# Reading a minibinder interface on a cyanobacterial nitrogen fixation-related protein

The target, a nitrogen fixation-related protein from Cyanobacteriota: MKIAVVSQDFQTITGKTGKARRFLIFEGTQLGEPILCDHLEISETEPTFHDLHTDDITPHAIDQMILITIEAGEGLAERLSRRGITLYITSETDPLTAVKKVIEGNLPTLSPTPHKEDGTCQNEE

The starting design, a 67-residue minibinder: SKYSYTLQYDFNKKYTDPYGNGPFYQVKVTFKYKDKKGKEQTAERTYWTNKSREQFEKDFKKLYGIN

The predicted pose of the binder on its target:
């Protein structure tokens, strides 16, 4: 099981999901402590999720992984799902804590943010 | 195959995170793929991994279906 965490600073769960280029990668099993295996940075030459359309077959570094983040819009959540990405939107700020909860089946997920036409403060991702 | 890649390991560049996980070593990945127009593109990624060279490459190949 591979779990990616959006992490602008490589320490906390932070950053805009659609424009994210920095991820922590954990390996986890149901029996073991999850292991932080990688710090990943994708270059500016590679498209972000914001740049990728629904029908775009361009591979992304975290395709088919579980993804933990603090925010995502409805459109982005749908595009991530089509890439085999299982999305968790959390208020948790500690990556290891969130990863452990996902493995245990105990991390609640917040709903993706609706389109911002209604004037609320929303993530555009 | 659909993808080709190179891995450039730098065992002189070390990183230990603020929680003491590590050491992580830099791996620069050059990854070639075809875009939606069929044109070859190059992606560049930097990993800092605590996996062995063999395990990192094995996991990378598995993720992209490279034999």

The site centers on the target strand running from I35 to I42, which pairs with the binder's third strand through backbone hydrogen bonds. Nearby target loops present the acidic E46 and a stretch that includes T58, P59 and A61. Read every binding effect here as a prediction, since both structures and outcomes are computed rather than measured.

Each round alters the current lead, meaning the best design so far. Changes always refer to binder residues.

## Round 1: Y33Q + Y47A

Binder Y33, on the second strand, rests against target T58 and P59, while binder Y47, on the third, covers target D38 and L40. Would Y33Q + Y47A bind less well than the starting design?

Yes, it is predicted to bind less well, and the start remains the lead. No reliable bound arrangement emerges. Lost aromatic packing is a plausible cause, though this round cannot separate the changes.

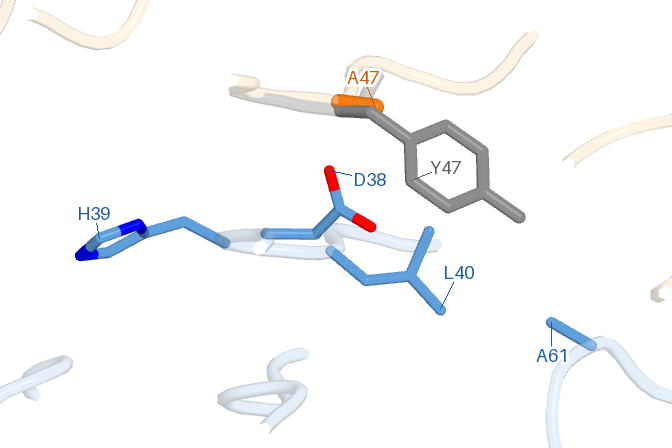
Y47A near target D38, H39 and L40, with the old side chain gray, the new one orange and target residues blue. Only one of the repeated predictions is pictured each time, with dashes for its possible hydrogen bonds; some don't hold up in repeat predictions, and the text doesn't count them.

## Round 2: N21W + F24V

In a binder loop, N21 touches target L36, and F24 lies across target L36, C37 and H39. Before you order N21W + F24V, does it hurt binding?

Yes, predicted binding suffers, and the pair is dropped. The variant's placement is uncertain. Valine may cover too little of the target strand, or tryptophan may crowd it.

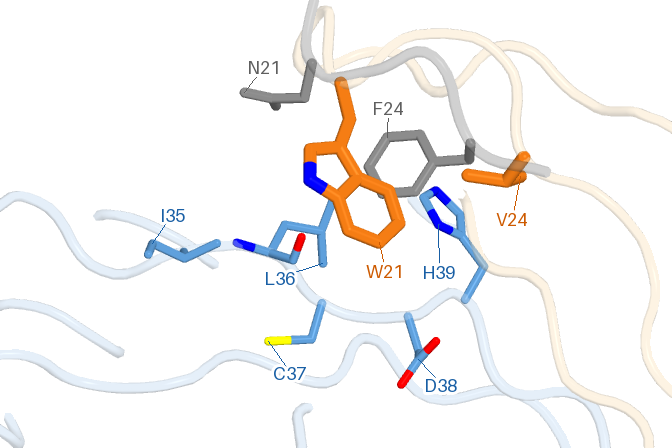
N21W + F24V beside the target strand from I35 to H39.

## Round 3: A43L

Binder A43, on the third strand, touches only target E46. What does A43L do to binding?

Predicted binding becomes far stronger, and this variant is now the current lead. Leucine keeps the contact and extends to target T58 and P59. Elsewhere, binder K36 gains a hydrogen bond to the backbone of target D55 and settles against target I57. The larger nonpolar side chain probably fills space that alanine leaves empty between the target loops.

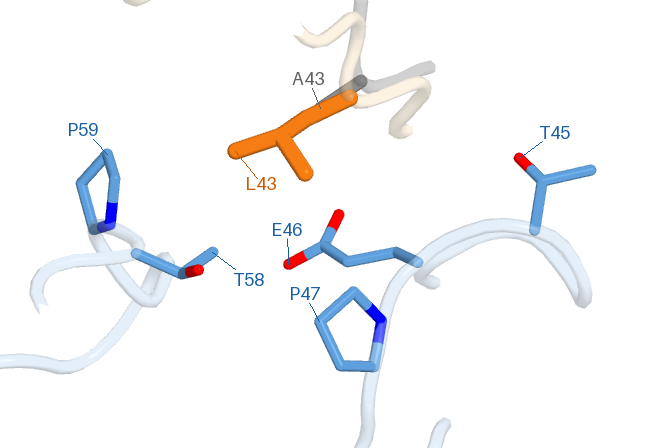
A43L among target E46, P47, T58 and P59.

## Round 4: Y47E

Y47E replaces the binder ring lying over target D38 and L40. What is your verdict: tighter, looser or the same?

Far looser, by prediction, so tyrosine stays. The variant finds no convincing fit. Glutamate would remove the ring's cover from a leucine and set a negative charge beside an aspartate, and either could be costly.

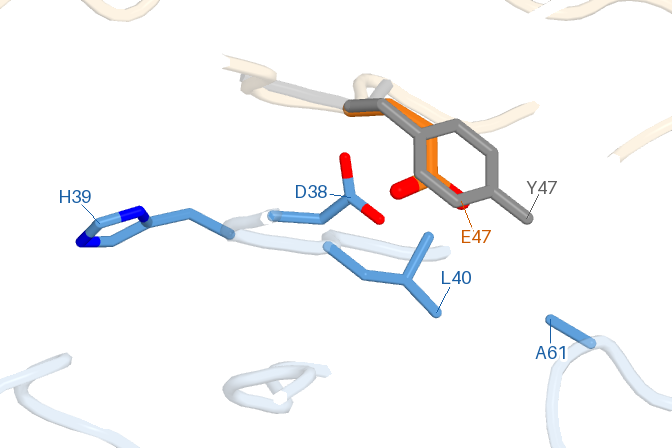
Y47E, overlaid on the earlier design's pose, near target D38, L40 and A61.

## Round 5: F24N + W48R

Binder F24 contacts target L36, C37 and H39. Binder W48 leans on that same histidine and pairs with its backbone. Would F24N + W48R bind more tightly or more loosely than the current lead?

Far more loosely in the model, and neither change is kept. The binder shifts, its N24 has no stable partner, and its R48 forms a salt bridge with target E41. Binder N21 also leaves target L36, and binder L43 leaves target E46. The new charge pair apparently cannot repay the lost aromatic packing.

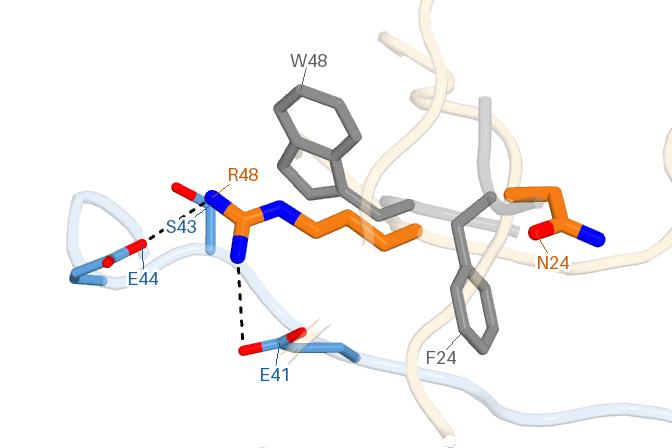
F24N + W48R with target E41, S43 and E44, the old binder overlaid on the new pose.

## Round 6: R45Y

Binder R45, on the third strand, sits against target I42, E46 and A61, forming a salt bridge with E46 and a hydrogen bond to the backbone of target P59. Would R45Y bind less well than the current lead?

Yes, weaker binding is predicted, so arginine stays. Tyrosine still meets target I42 and A61, but loses the salt bridge and hydrogen bond. Those polar links seem to matter, and a new backbone hydrogen bond between binder E44 and target E46 does not make up for them.

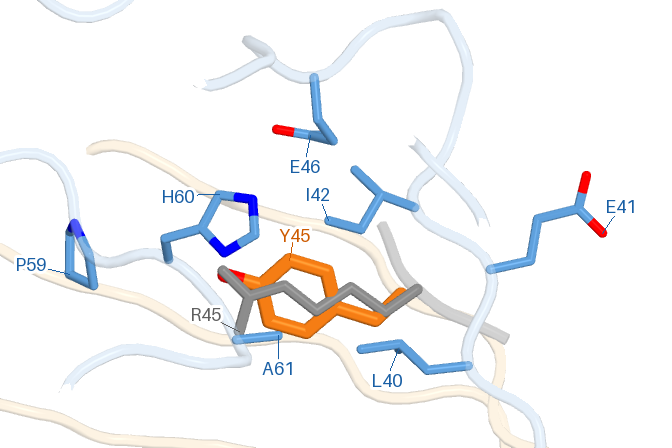
R45Y among target I42, E46, P59 and A61.

## Round 7: L43M

Binder L43 nestles against target E46, T58 and P59. If L43M goes on your order sheet, will it hurt binding?

Yes, computed binding suffers badly, and leucine stays. The variant cannot be placed with confidence. Since leucine outperforms both alanine and methionine, its branched shape may matter as much as its nonpolar character.

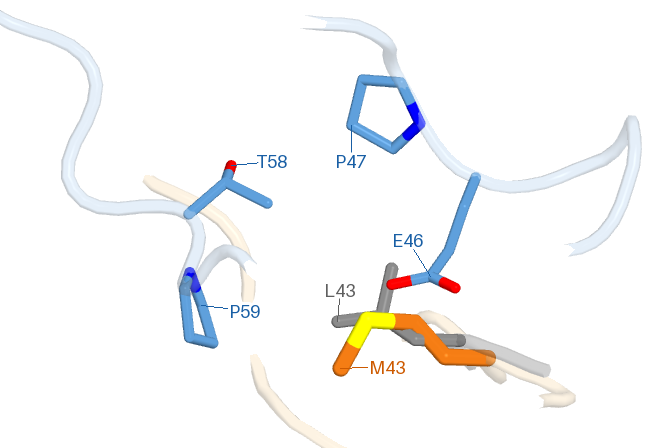
L43M beside target E46, P47, T58 and P59.

## Round 8: T49V

Binder T49, at the end of the third strand, hydrogen-bonds to target D38 and the backbone of target C37. What consequence does T49V have?

Modeled binding becomes far weaker, and the change is dropped. Valine only grazes target D38, H39 and L40. The binder shifts, losing loop contacts with target L36 and H39 while picking up others with target D9, R22 and E41. Valine is nearly threonine's size, so the missing hydroxyl is the likely cause.

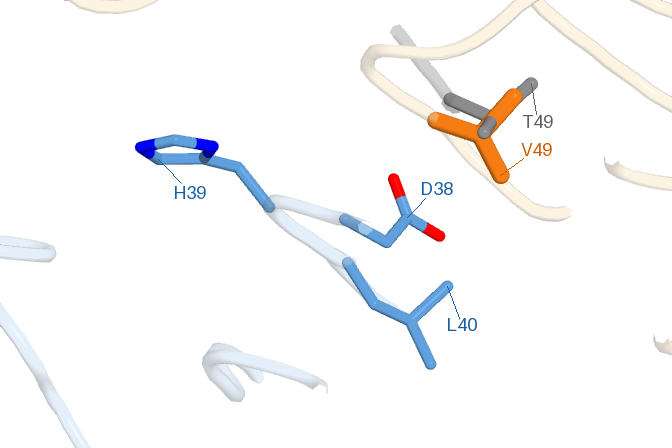
T49V near target D38, H39 and L40, the old binder overlaid on the new pose.

## Round 9: R45S + W48R

Binder R45 supplies the salt bridge to target E46, and binder W48 lies against target H39. Is R45S + W48R tighter, looser or the same?

The prediction is far looser, with no dependable bound structure, so the current lead stands. Serine cannot replace arginine's reach or charge. W48R has now appeared in two much weaker variants, but each carries another change, leaving its own share unknown.

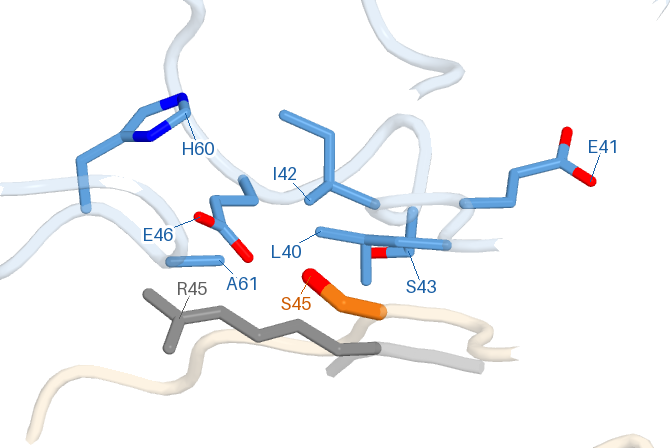
R45S, overlaid on the earlier design's pose, near target I42, E46 and A61.

## Round 10: T46K

Binder T46 pairs backbone to backbone with target E41. Can you tell whether T46K binds more tightly or more loosely than the current lead?

It is expected to bind far more loosely, and threonine stays. Lysine near glutamate looks attractive, but no trustworthy complex emerges to explain the result. Perhaps the beta-branched threonine helps hold the strand in shape for pairing.

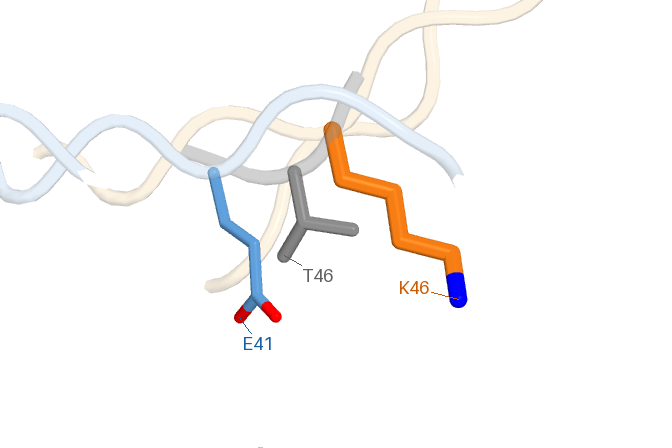
T46K opposite target E41.

## Round 11: Y33H + K36H

Binder Y33 rests on target T58 and P59 and now hydrogen-bonds to T58. Binder K36, in a loop, reaches target I57 and the D55 backbone. Would Y33H + K36H bind less well?

No, it is predicted to bind about as well, and the current lead is retained. Binder H33 preserves the packing without the hydrogen bond, binder H36 merely brushes target I57, and binder L63 leaves target M65. The lost interactions seem to contribute little.

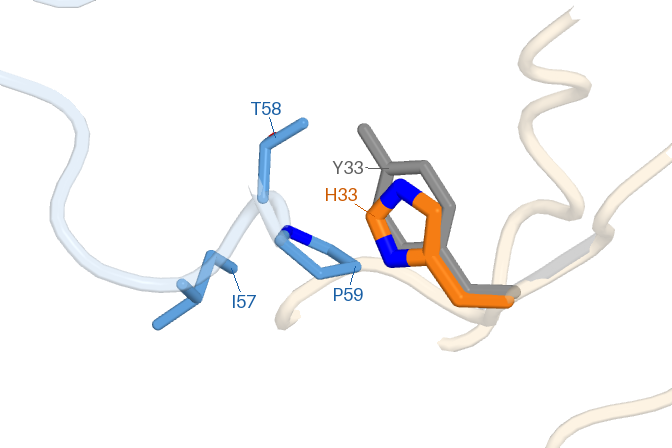
Y33H beside target I57, T58 and P59.

## Round 12: F24Y

F24Y adds a hydroxyl to the binder ring lying on target L36, C37 and H39. Before ordering it, would you expect harm?

Yes, predicted binding falls sharply, so phenylalanine stays. With no settled placement, the reason is tentative: the ring may sit too snugly to accept a hydroxyl, or may bury it without a partner.

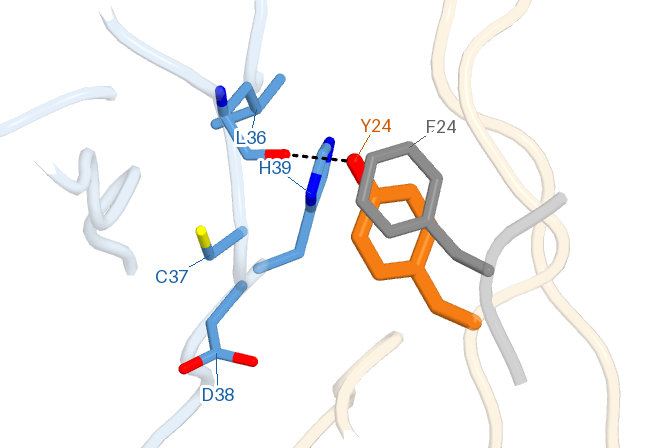
F24Y near target L36, C37, D38 and H39.

## Round 13: W48N + T49K

Binder W48 covers target H39, and binder T49 hydrogen-bonds to target C37 and D38. How does W48N + T49K affect binding?

It becomes far weaker in the prediction, and the pair is discarded. The model offers no clear docking arrangement. Losing the threonine hydroxyl may be enough, as round 8 suggests, although removing the tryptophan ring could add to the cost.

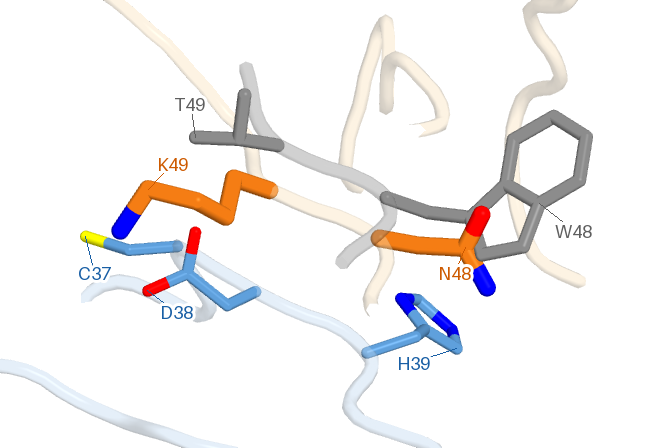
W48N + T49K, overlaid on the earlier design's pose, near target C37, D38 and H39.

## Round 14: Y33V

Y33V replaces the binder tyrosine that contacts target T58 and P59 and hydrogen-bonds to T58. Your verdict: tighter, looser or the same?

About the same, as computed, so the current lead stays. Valine still touches target P59, and binder Q41 picks up a hydrogen bond to target T58. Binder K36 loses its contacts, and binder R45 leaves target I42. Together with the histidine variant, this suggests that modest packing at position 33 is sufficient.

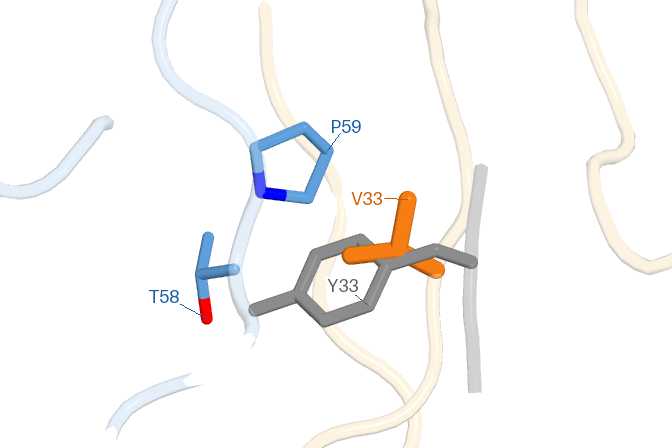
Y33V beside target T58 and P59.

## Round 15: L63K

L63, on the binder's helix, touches target M65. Would you say L63K binds more tightly or more loosely than the current lead?

More tightly, the model predicts, and it becomes the current lead. Lysine lies against target A61 and hydrogen-bonds to the backbones of target A61 and D63. Its long chain and terminal amine probably suit the loop's carbonyl oxygens, offering more than the leucine-methionine contact does.

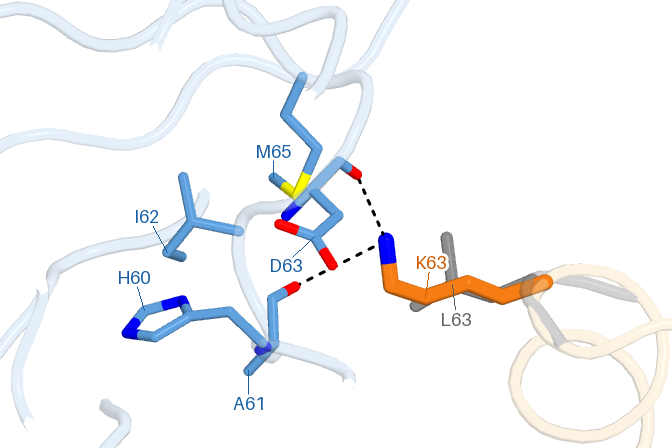
L63K near target A61, D63 and M65.

## Round 16: F31L

Binder F31, on the second strand, presses against target P59. Would F31L bind less well than the current lead?

No, it is predicted to bind better, and the change is carried forward. Leucine touches the same proline, while binder K36 gains packing against target D55. A smaller side chain may let this region settle more comfortably, though the contacts say little about why.

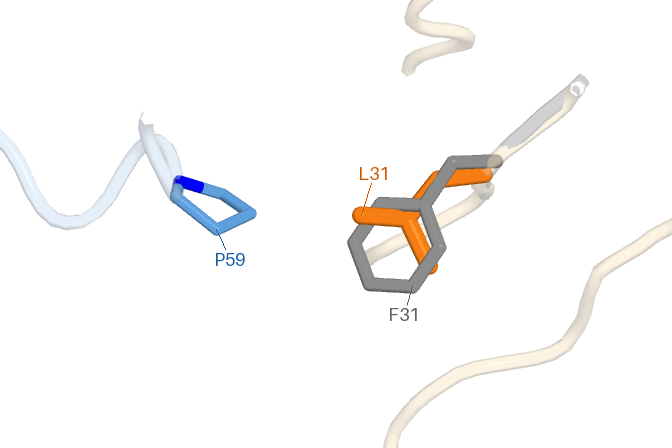
F31L next to target P59.

## Round 17: F11E + Y15I

Both are binder loop positions: F11 has no lasting contact with the target, and Y15 rests on target H39. Does adding F11E + Y15I to the order hurt binding?

No, it helps predicted binding, and both changes enter the current lead. Binder E11 still has no steady partner, and binder I15 keeps the histidine contact. Binder P18 leaves target Q11, binder D17 meets target L36, and binder Y19 touches target F26 and hydrogen-bonds to the target L96 backbone. The loop seems to find a better fit, but neither change can be credited alone.

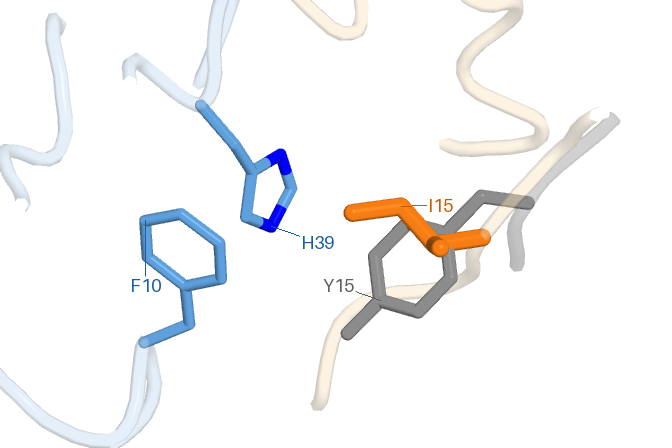
Y15I near target F10 and H39.

## Round 18: E44R

Binder E44, on the third strand, pairs with the backbone of target S43. What follows from reversing its charge with E44R?

Predicted binding is essentially unchanged, so glutamate stays. Arginine preserves the pairing and adds further hydrogen bonding with that serine. The position appears to work mainly through its backbone, which either residue supplies.

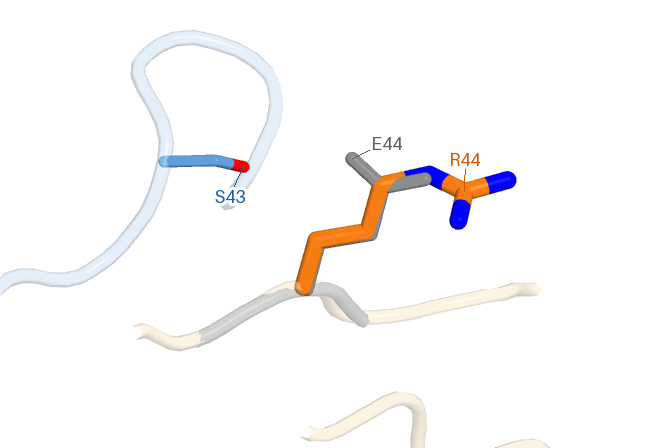
E44R opposite target S43.

## What this target wants from a binder

The best design in the series: SKYSYTLQYDENKKITDPYGNGPFYQVKVTLKYKDKKGKEQTLERTYWTNKSREQFEKDFKKKYGIN

It carries F11E + Y15I + F31L + A43L + L63K. Its interface is modeled with confidence, and it is predicted to bind far better than the start.

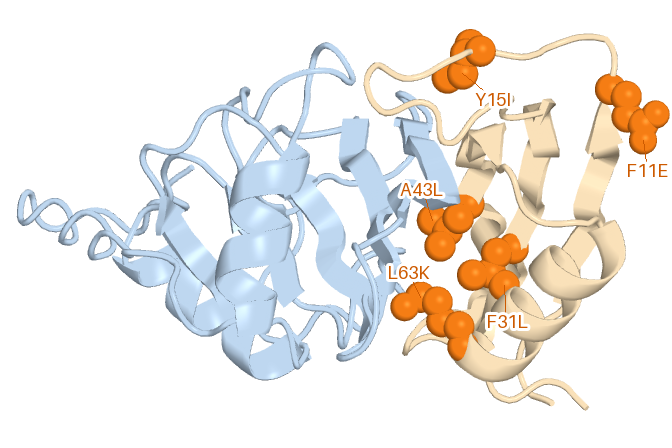
The final complex, with the target pale blue, the binder pale orange and side chains that differ from the start as orange spheres.

The predictions favor a binder strand paired along target C37 to S43, with particular side chains along it. Binder position 43 prefers leucine against target E46, T58 and P59, and position 45 prefers arginine for target E46 and the P59 backbone. Threonine suits binder position 46, tyrosine at 47 covers target D38 and L40, and threonine at 49 offers a hydroxyl to target C37 and D38. Binder W48 over target H39 also looks worth keeping, although it is only replaced in combination.

Around that strand, the predictions favor phenylalanine at binder position 24, leucine at 31 against target P59, and lysine at 63 reaching the target's loop backbone. Binder E11 and I15 are favored as a pair, while positions 33, 36 and 44 show some tolerance.

They argue against an acid at binder position 47, lysine at 46, and giving up the arginine at 45. They also warn against assuming that similar residues are interchangeable: L43M, F24Y and T49V all look mild, yet each brings a large predicted loss.